Tuning a minibinder against a Nitrospira protein

The starting design is an 83-residue minibinder that rests its helices against a putative steroid delta-isomerase from an unclassified Nitrospira. Every structure and outcome here is a computational prediction, not a measurement.

The target sequence: MTSENVPAVVARYFSAIGEMDPDAWAACFAEQGTSYEPGSPTPLQGHAALRQFLAGVLGAFEKITMTQDHVFLSGNRVAVKFTGRGTGKNGRAVVFEGIDVFEINQEGKIQTMWGYWNPAAMMAQLQG

The starting binder: SKEEKLRKKGEKLIDAMAFLIQILTSGKTAEKFRKRAKERLKKSKPKDHVKEVKKVLKEMVKEGLIEEKDAKAILGITGVDSQ

Structure prediction before any mutation:
Amino acid sequence: MTSENVPAVVARYFSAIGEMDPDAWAACFAEQGTSYEPGSPTPLQGHAALRQFLAGVLGAFEKITMTQDHVFLSGNRVAVKFTGRGTGKNGRAVVFEGIDVFEINQEGKIQTMWGYWNPAAMMAQLQG
Amino acid sequence: SKEEKLRKKGEKLIDAMAFLIQILTSGKTAEKFRKRAKERLKKSKPKDHVKEVKKVLKEMVKEGLIEEKDAKAILGITGVDSQ
């Protein structure tokens, strides 16, 4: 995987998480963009819901870095296998992996994201 | 400013705890927590916000809406279990 093949908005999506910046993350989505997250019982629609969700996830971490391990592109669809590495506010180290699939709209924003990761497994590592 | 940082700390704690409640219990319980915690913060000084958010969590345990085991995990994960 090289960064030259990653759509700019997708790269920003992951860097915003590493910057612990929910506003920047939400701004990667279309104004009415939707995220299907395993940690949310309903789809996250719009920037307010998106911002709130990531702020919640990040609240467990002192720091976090995201690595885009593998990127697959097909038209306006992008699939990314990622690794997240973080330090919890309780000092515990966390490593988690997942797949995010993106639909990019004509303005270059994320219209739809489908997340495949395990929030409970991440929390178990934070608990120790 | 100091007050602004304290307000943000309280708000971030609400978001973190609501996310964990959503995973451990339900989305309905998480929204109830969020609503109660936000109202509590409007009635308290920024320096007390973390303490008041923790009180809301404990009240919901007493009401049977959140299990004591889950509340302990939430406090530990968010780093506020010593307060």

The binder's first helix supplies most of the interface. Its D15, A16 and F19 lie along the target's helical stretch from F53 to G59, while L20, I23 and L24 gather around target M123, and Q22 reaches a target loop at G39 and P41. From the second helix, R34 hydrogen bonds to target Q52, and from the fourth, A73 and I77 meet target Q127. Each variant is built on and compared with the best design so far, called the reference. Swaps always name binder residues.

What does A73S do? The ranking stays about level. In the fourth helix, alanine's contact with target Q127 becomes a serine hydrogen bond, while binder I77 loses touch with that same glutamine. The gain and loss may cancel, and the starting design remains the reference.

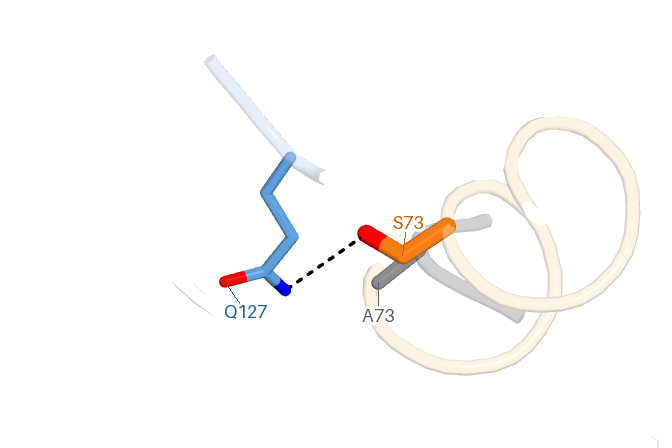
A73S beside target Q127, with the old side chain gray, the new one orange and target residues blue. Throughout, dashed lines are the polar contacts of just the one model drawn; the text follows the consensus of the predictions, so the two can differ.

How does Q22Y fare? It ranks far worse. The glutamine hydrogen bonds to the backbone of target G39 and leans on P41. Tyrosine bonds to the P38 backbone instead and spreads over G39, S40 and F53. Binder F19 gains target W117, but I23 loses G39 and I77 loses Q127, so fitting a large ring against this loop may disturb the packing elsewhere.

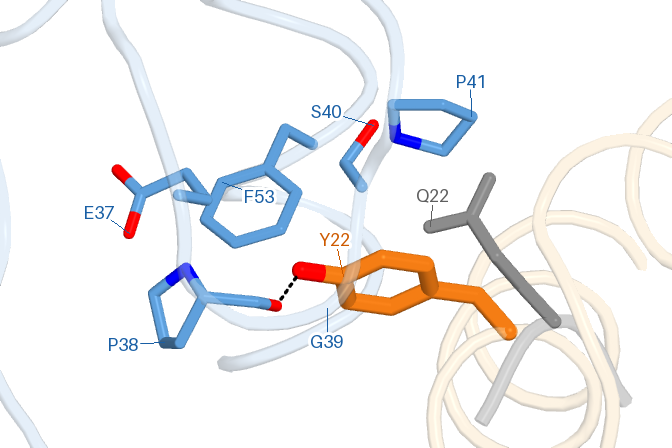
Q22Y with target F53 and the stretch from E37 to P41.

What about F19H+L24D? This variant ranks far lower, and its position on the target is uncertain. In the reference, F19 covers target F53, G56 and V57, and L24 touches M123. A polar ring and a charged carboxylate are probably poor partners for those nonpolar surfaces, though their effects cannot be separated.

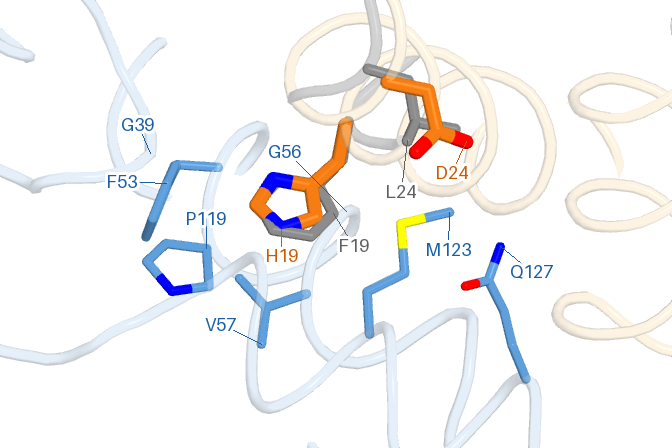
F19H+L24D with target residues including F53, G56, V57 and M123.

Where does F19N+I23V land? Far below the reference, again without a reliable placement. Asparagine replaces the ring lying against the target helix, and valine shortens an isoleucine that reaches target G39, P119, A120 and M123. Both swaps remove nonpolar bulk from the middle of the interface, and either could be responsible.

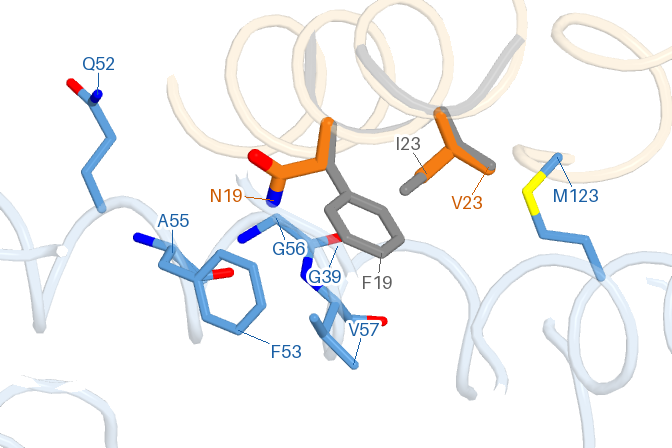
F19N+I23V laid onto the earlier design's pose, near target G39, F53, G56, V57 and M123.

What comes of G27S+A73T? The modelled interface deteriorates. In the second helix, serine settles against target P41, which glycine only grazes. In the fourth, threonine keeps the contact with target Q127 and adds a hydrogen bond. These added contacts do not explain the decline.

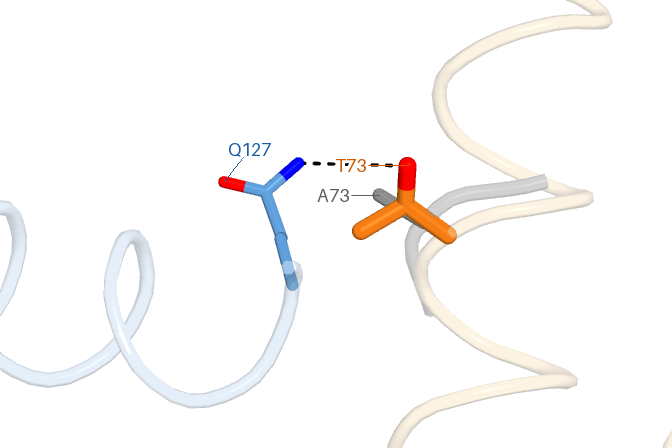
The A73T swap beside target Q127.

How does A16L compare? It ranks far worse, and the binder can no longer be placed with confidence. A16 sits directly against target G59. Glycine has no side chain and lets helices approach closely, so there is probably room for alanine's methyl group but not for leucine.

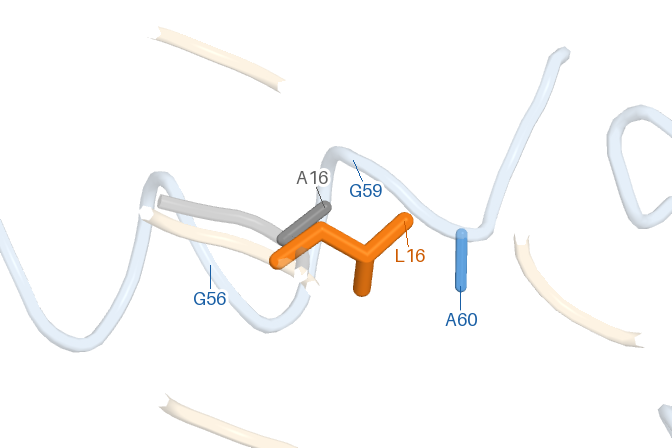
A16L facing target G56, G59 and A60.

What happens with I77Q? The ranking falls steeply, and no dependable binding geometry emerges. The isoleucine reaches from the fourth helix into a largely nonpolar patch made by target A60, M123, L126 and Q127. Glutamine would bring an amide there, which likely gives up water without finding enough hydrogen bonds in return.

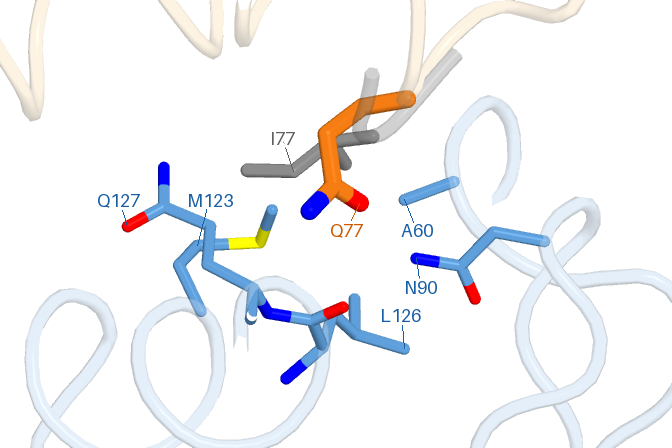
I77Q among target A60, N90, M123, L126 and Q127.

And D15E+A16S? This pair ranks far lower. The longer glutamate moves from target A55 to Q52, and binder R34 loses its hydrogen bond to Q52. Serine still meets target G59. Binder Q22 gains contact with target G39, but I23 loses it and I77 loses A60. Glutamate may compete with R34, and serine's hydroxyl may suit the tight spot poorly, but neither effect is isolated.

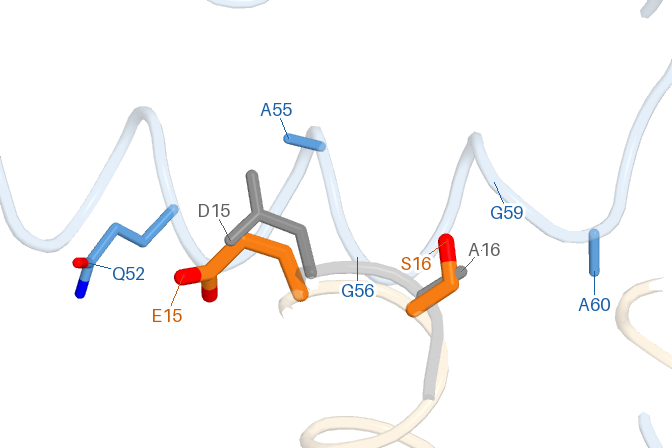
D15E+A16S along target Q52, A55, G56, G59 and A60.

What is the effect of A16S+L24A? The variant ranks far worse, with its placement unresolved. It puts a hydroxyl where alanine meets target G59 and trims away most of a leucine that touches M123. Added polarity in a close fit and lost cover for the methionine are both plausible causes.

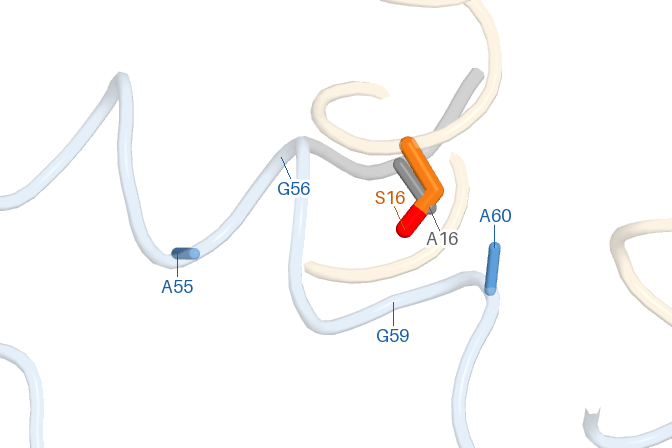
The A16S swap near target A55, G56, G59 and A60.

How does D15E+L24T turn out? The modelled interface deteriorates sharply. Threonine keeps contact with target M123 and binder F19 gains M122, but I23 loses G39. Glutamate again shifts from target A55 to Q52, and the hydrogen bond from binder R34 again disappears. That repetition casts suspicion on D15E, although it is never tested alone.

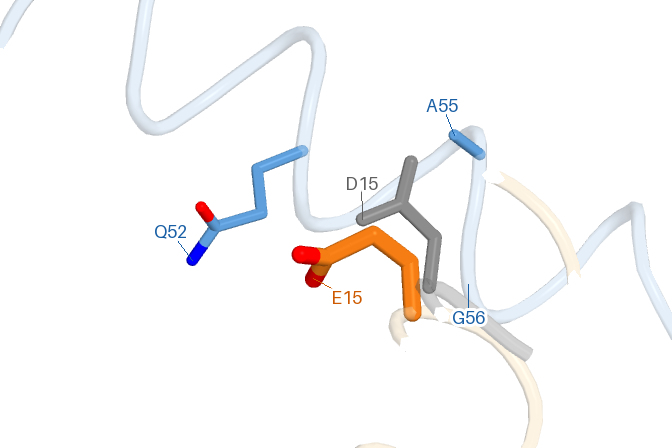
The D15E swap with target Q52, A55 and G56.

What does Q22T+G76N bring? It ranks higher and becomes the reference, so both swaps carry forward. Threonine gives up the hydrogen bond to the backbone of target G39 and only brushes that loop. In the fourth helix, asparagine hydrogen bonds to target N90, a loop residue that glycine scarcely reaches. This pairing of amides is an appealing explanation, but the smaller residue at position 22 could also contribute.

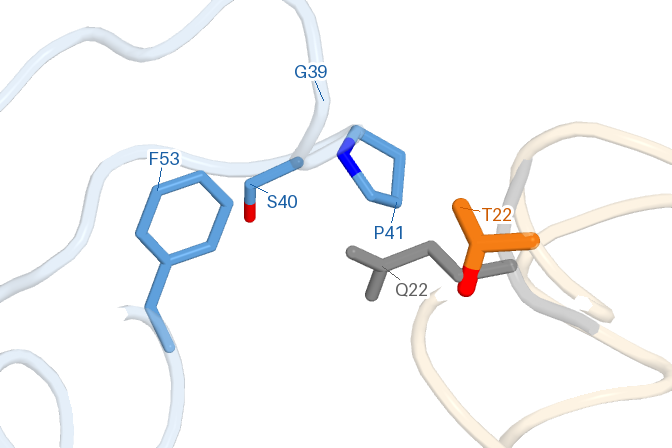
The Q22T swap beside target G39, S40, P41 and F53.

Does N76K change the ranking? Yes, it ranks lower, and N76 stays. With lysine, the binder holds target N90 through its own backbone and adds a hydrogen bond to the backbone of Q127, while T22 settles against target P41. However, lysine also brings a positive charge close to target R92, and that repulsion may outweigh the additions.

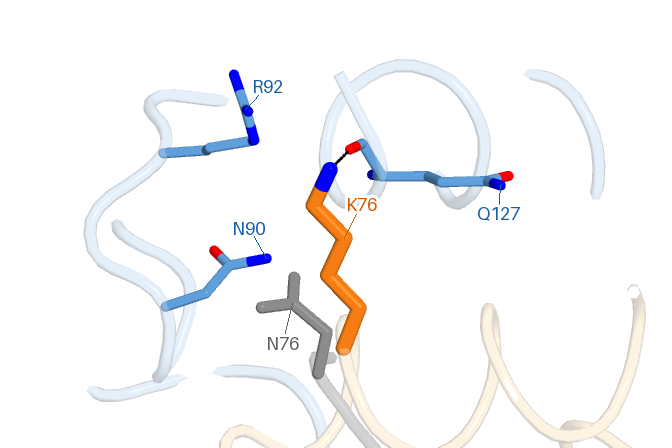
N76K with target N90, R92 and Q127.

What follows from D15A+I77Q? A far worse ranking, with no trustworthy placement. Alanine shortens the side chain that meets target A55, and glutamine replaces the isoleucine nestled against A60, M123 and L126. Since I77Q alone causes a similar fall in the starting design, it may be enough here too, and little can be concluded about D15A.

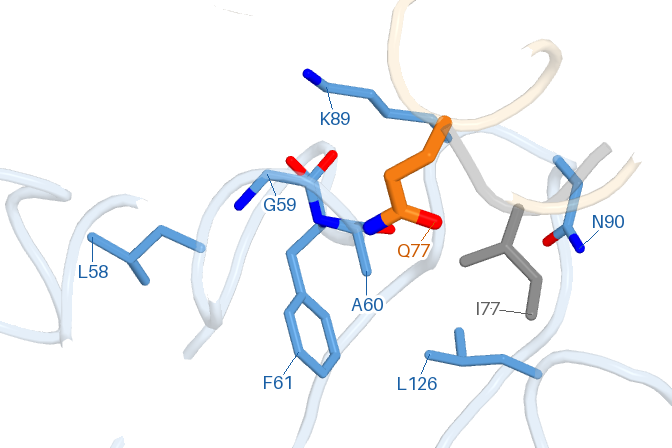
The I77Q swap, with the variant laid onto the earlier design's pose, near target residues including A60, N90 and L126.

How about I77K? It ranks far lower, and the binder sits on the target in a different way. Isoleucine's contacts with target A60, M123 and L126 give way to a hydrogen bond from the lysine's backbone to Q127. As with glutamine, the likely lesson is that this patch prefers a hydrocarbon side chain to a polar or charged one.

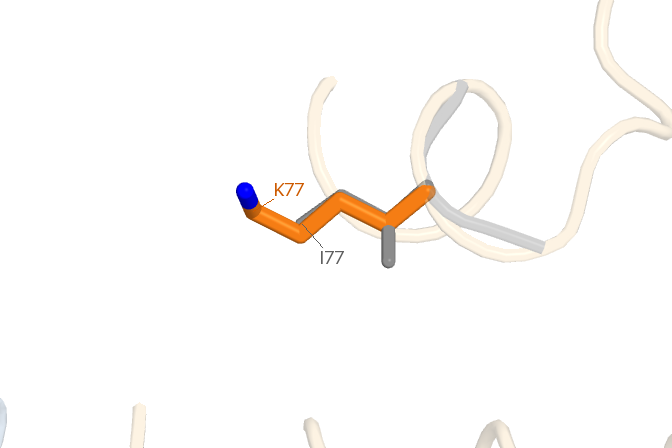
I77K with the old binder laid onto the new pose, where no target residue is close enough to be drawn.

What does L20I do? The modelled interface improves, and this variant becomes the reference. Both isomers touch target M123, but with isoleucine, neighbouring binder F19 reaches M123 as well, while A73 loses target Q127. Branching closer to the backbone may let the first helix fit more snugly around the methionine without changing its nonpolar character.

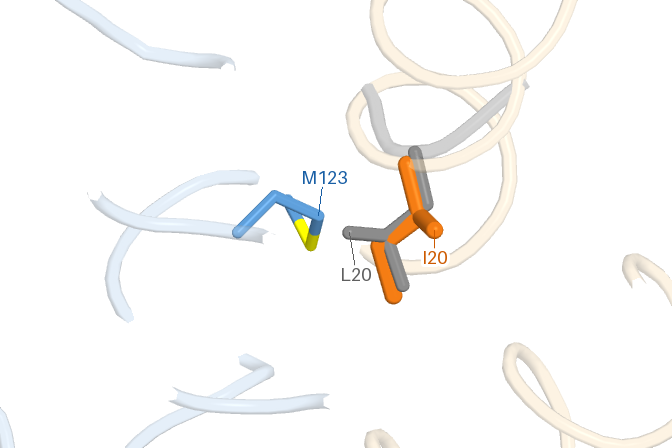
L20I against target M123.

Where does F19M+G27W rank? Far below the reference. By now F19 spans target F53, G56, V57, M122 and M123. Its replacement keeps F53, G56 and V57 but misses the target's methionines. Tryptophan rests on target P41, which glycine hardly reaches, and binder I23 loses G39. The cost could come from the missing phenyl ring, the new bulk by the loop, or both.

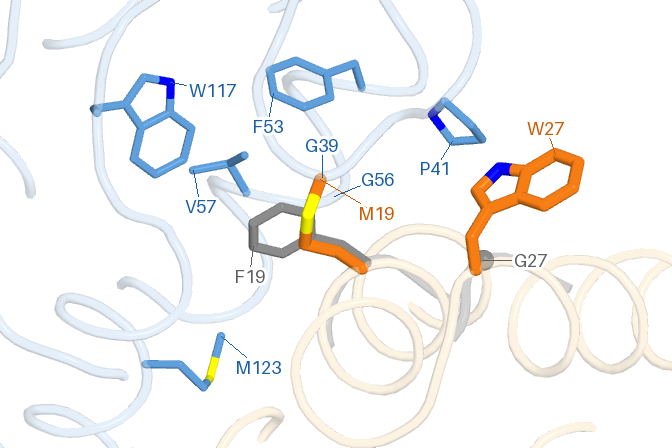
F19M+G27W with target residues including P41, F53, G56, V57 and M123.

And F19V on its own? It ranks far worse. Valine retains target G56 and V57 but loses F53, M122 and M123. Binder D15 also loses target A55 and I23 loses G39, although T22 gains P41 and I77 gains Q127. Being hydrophobic is apparently not enough at position 19, where the ring's reach seems to bridge separate stretches of the target.

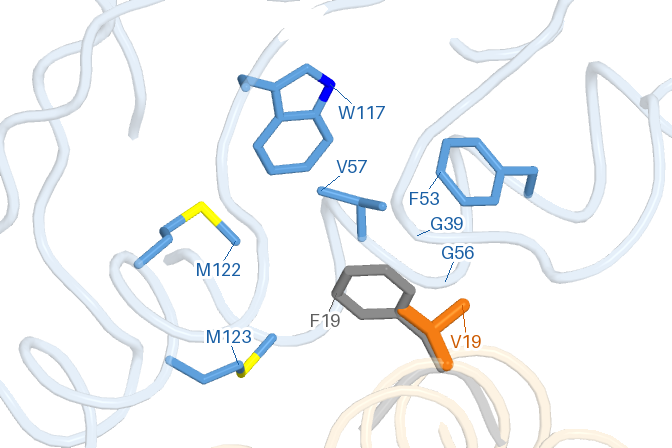
F19V with target residues including F53, G56, V57, M122 and M123.

What happens with A16S+N76T? The modelled interface deteriorates greatly. Serine stays against target G59, but threonine loses the hydrogen bond to N90 and only skims N90, L126 and Q127. Binder A73 and I77 gain target Q127, while F19 loses M122 and I23 loses M123. The missing bond and looser central packing may both matter. Every variant containing A16S ranks far lower, though each carries a second swap.

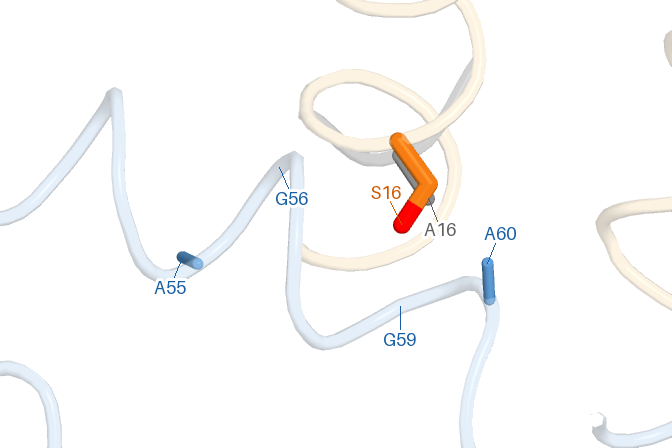
The A16S swap facing target A55, G56, G59 and A60.

The best design overall carries L20I+Q22T+G76N. It ranks better than the start, and its interface is predicted with confidence.

Its sequence: SKEEKLRKKGEKLIDAMAFIITILTSGKTAEKFRKRAKERLKKSKPKDHVKEVKKVLKEMVKEGLIEEKDAKAILNITGVDSQ

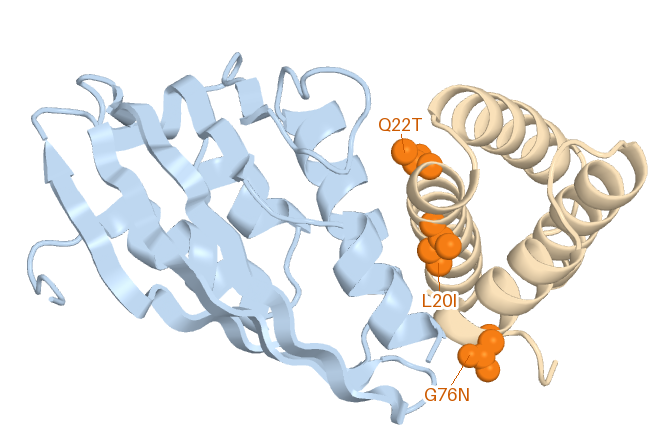
The whole final complex, with the target pale blue, the binder pale orange and the side chains changed by L20I+Q22T+G76N as orange spheres.

For this target, the predictions favor a closely fitted nonpolar core around its M123. On the binder, that means phenylalanine at 19 to span from target F53 and V57 to M122 and M123, isoleucine in preference to leucine at 20, and isoleucine at 77 against target A60, M123 and L126. I23 and L24 complete the core, though they are only varied alongside other swaps. Position 16 does best as a small alanine opposite target G59.

Around the edge, the predictions favor neutral asparagine at 76 bonding to target N90, introduced together with threonine at 22, and a short aspartate at 15 that leaves binder R34 bonded to target Q52. They disfavor polar or smaller side chains in the core, bulky ones at 16 or 22, and a positive charge near target R92. An extra hydrogen bond at the rim does not by itself promise stronger predicted binding.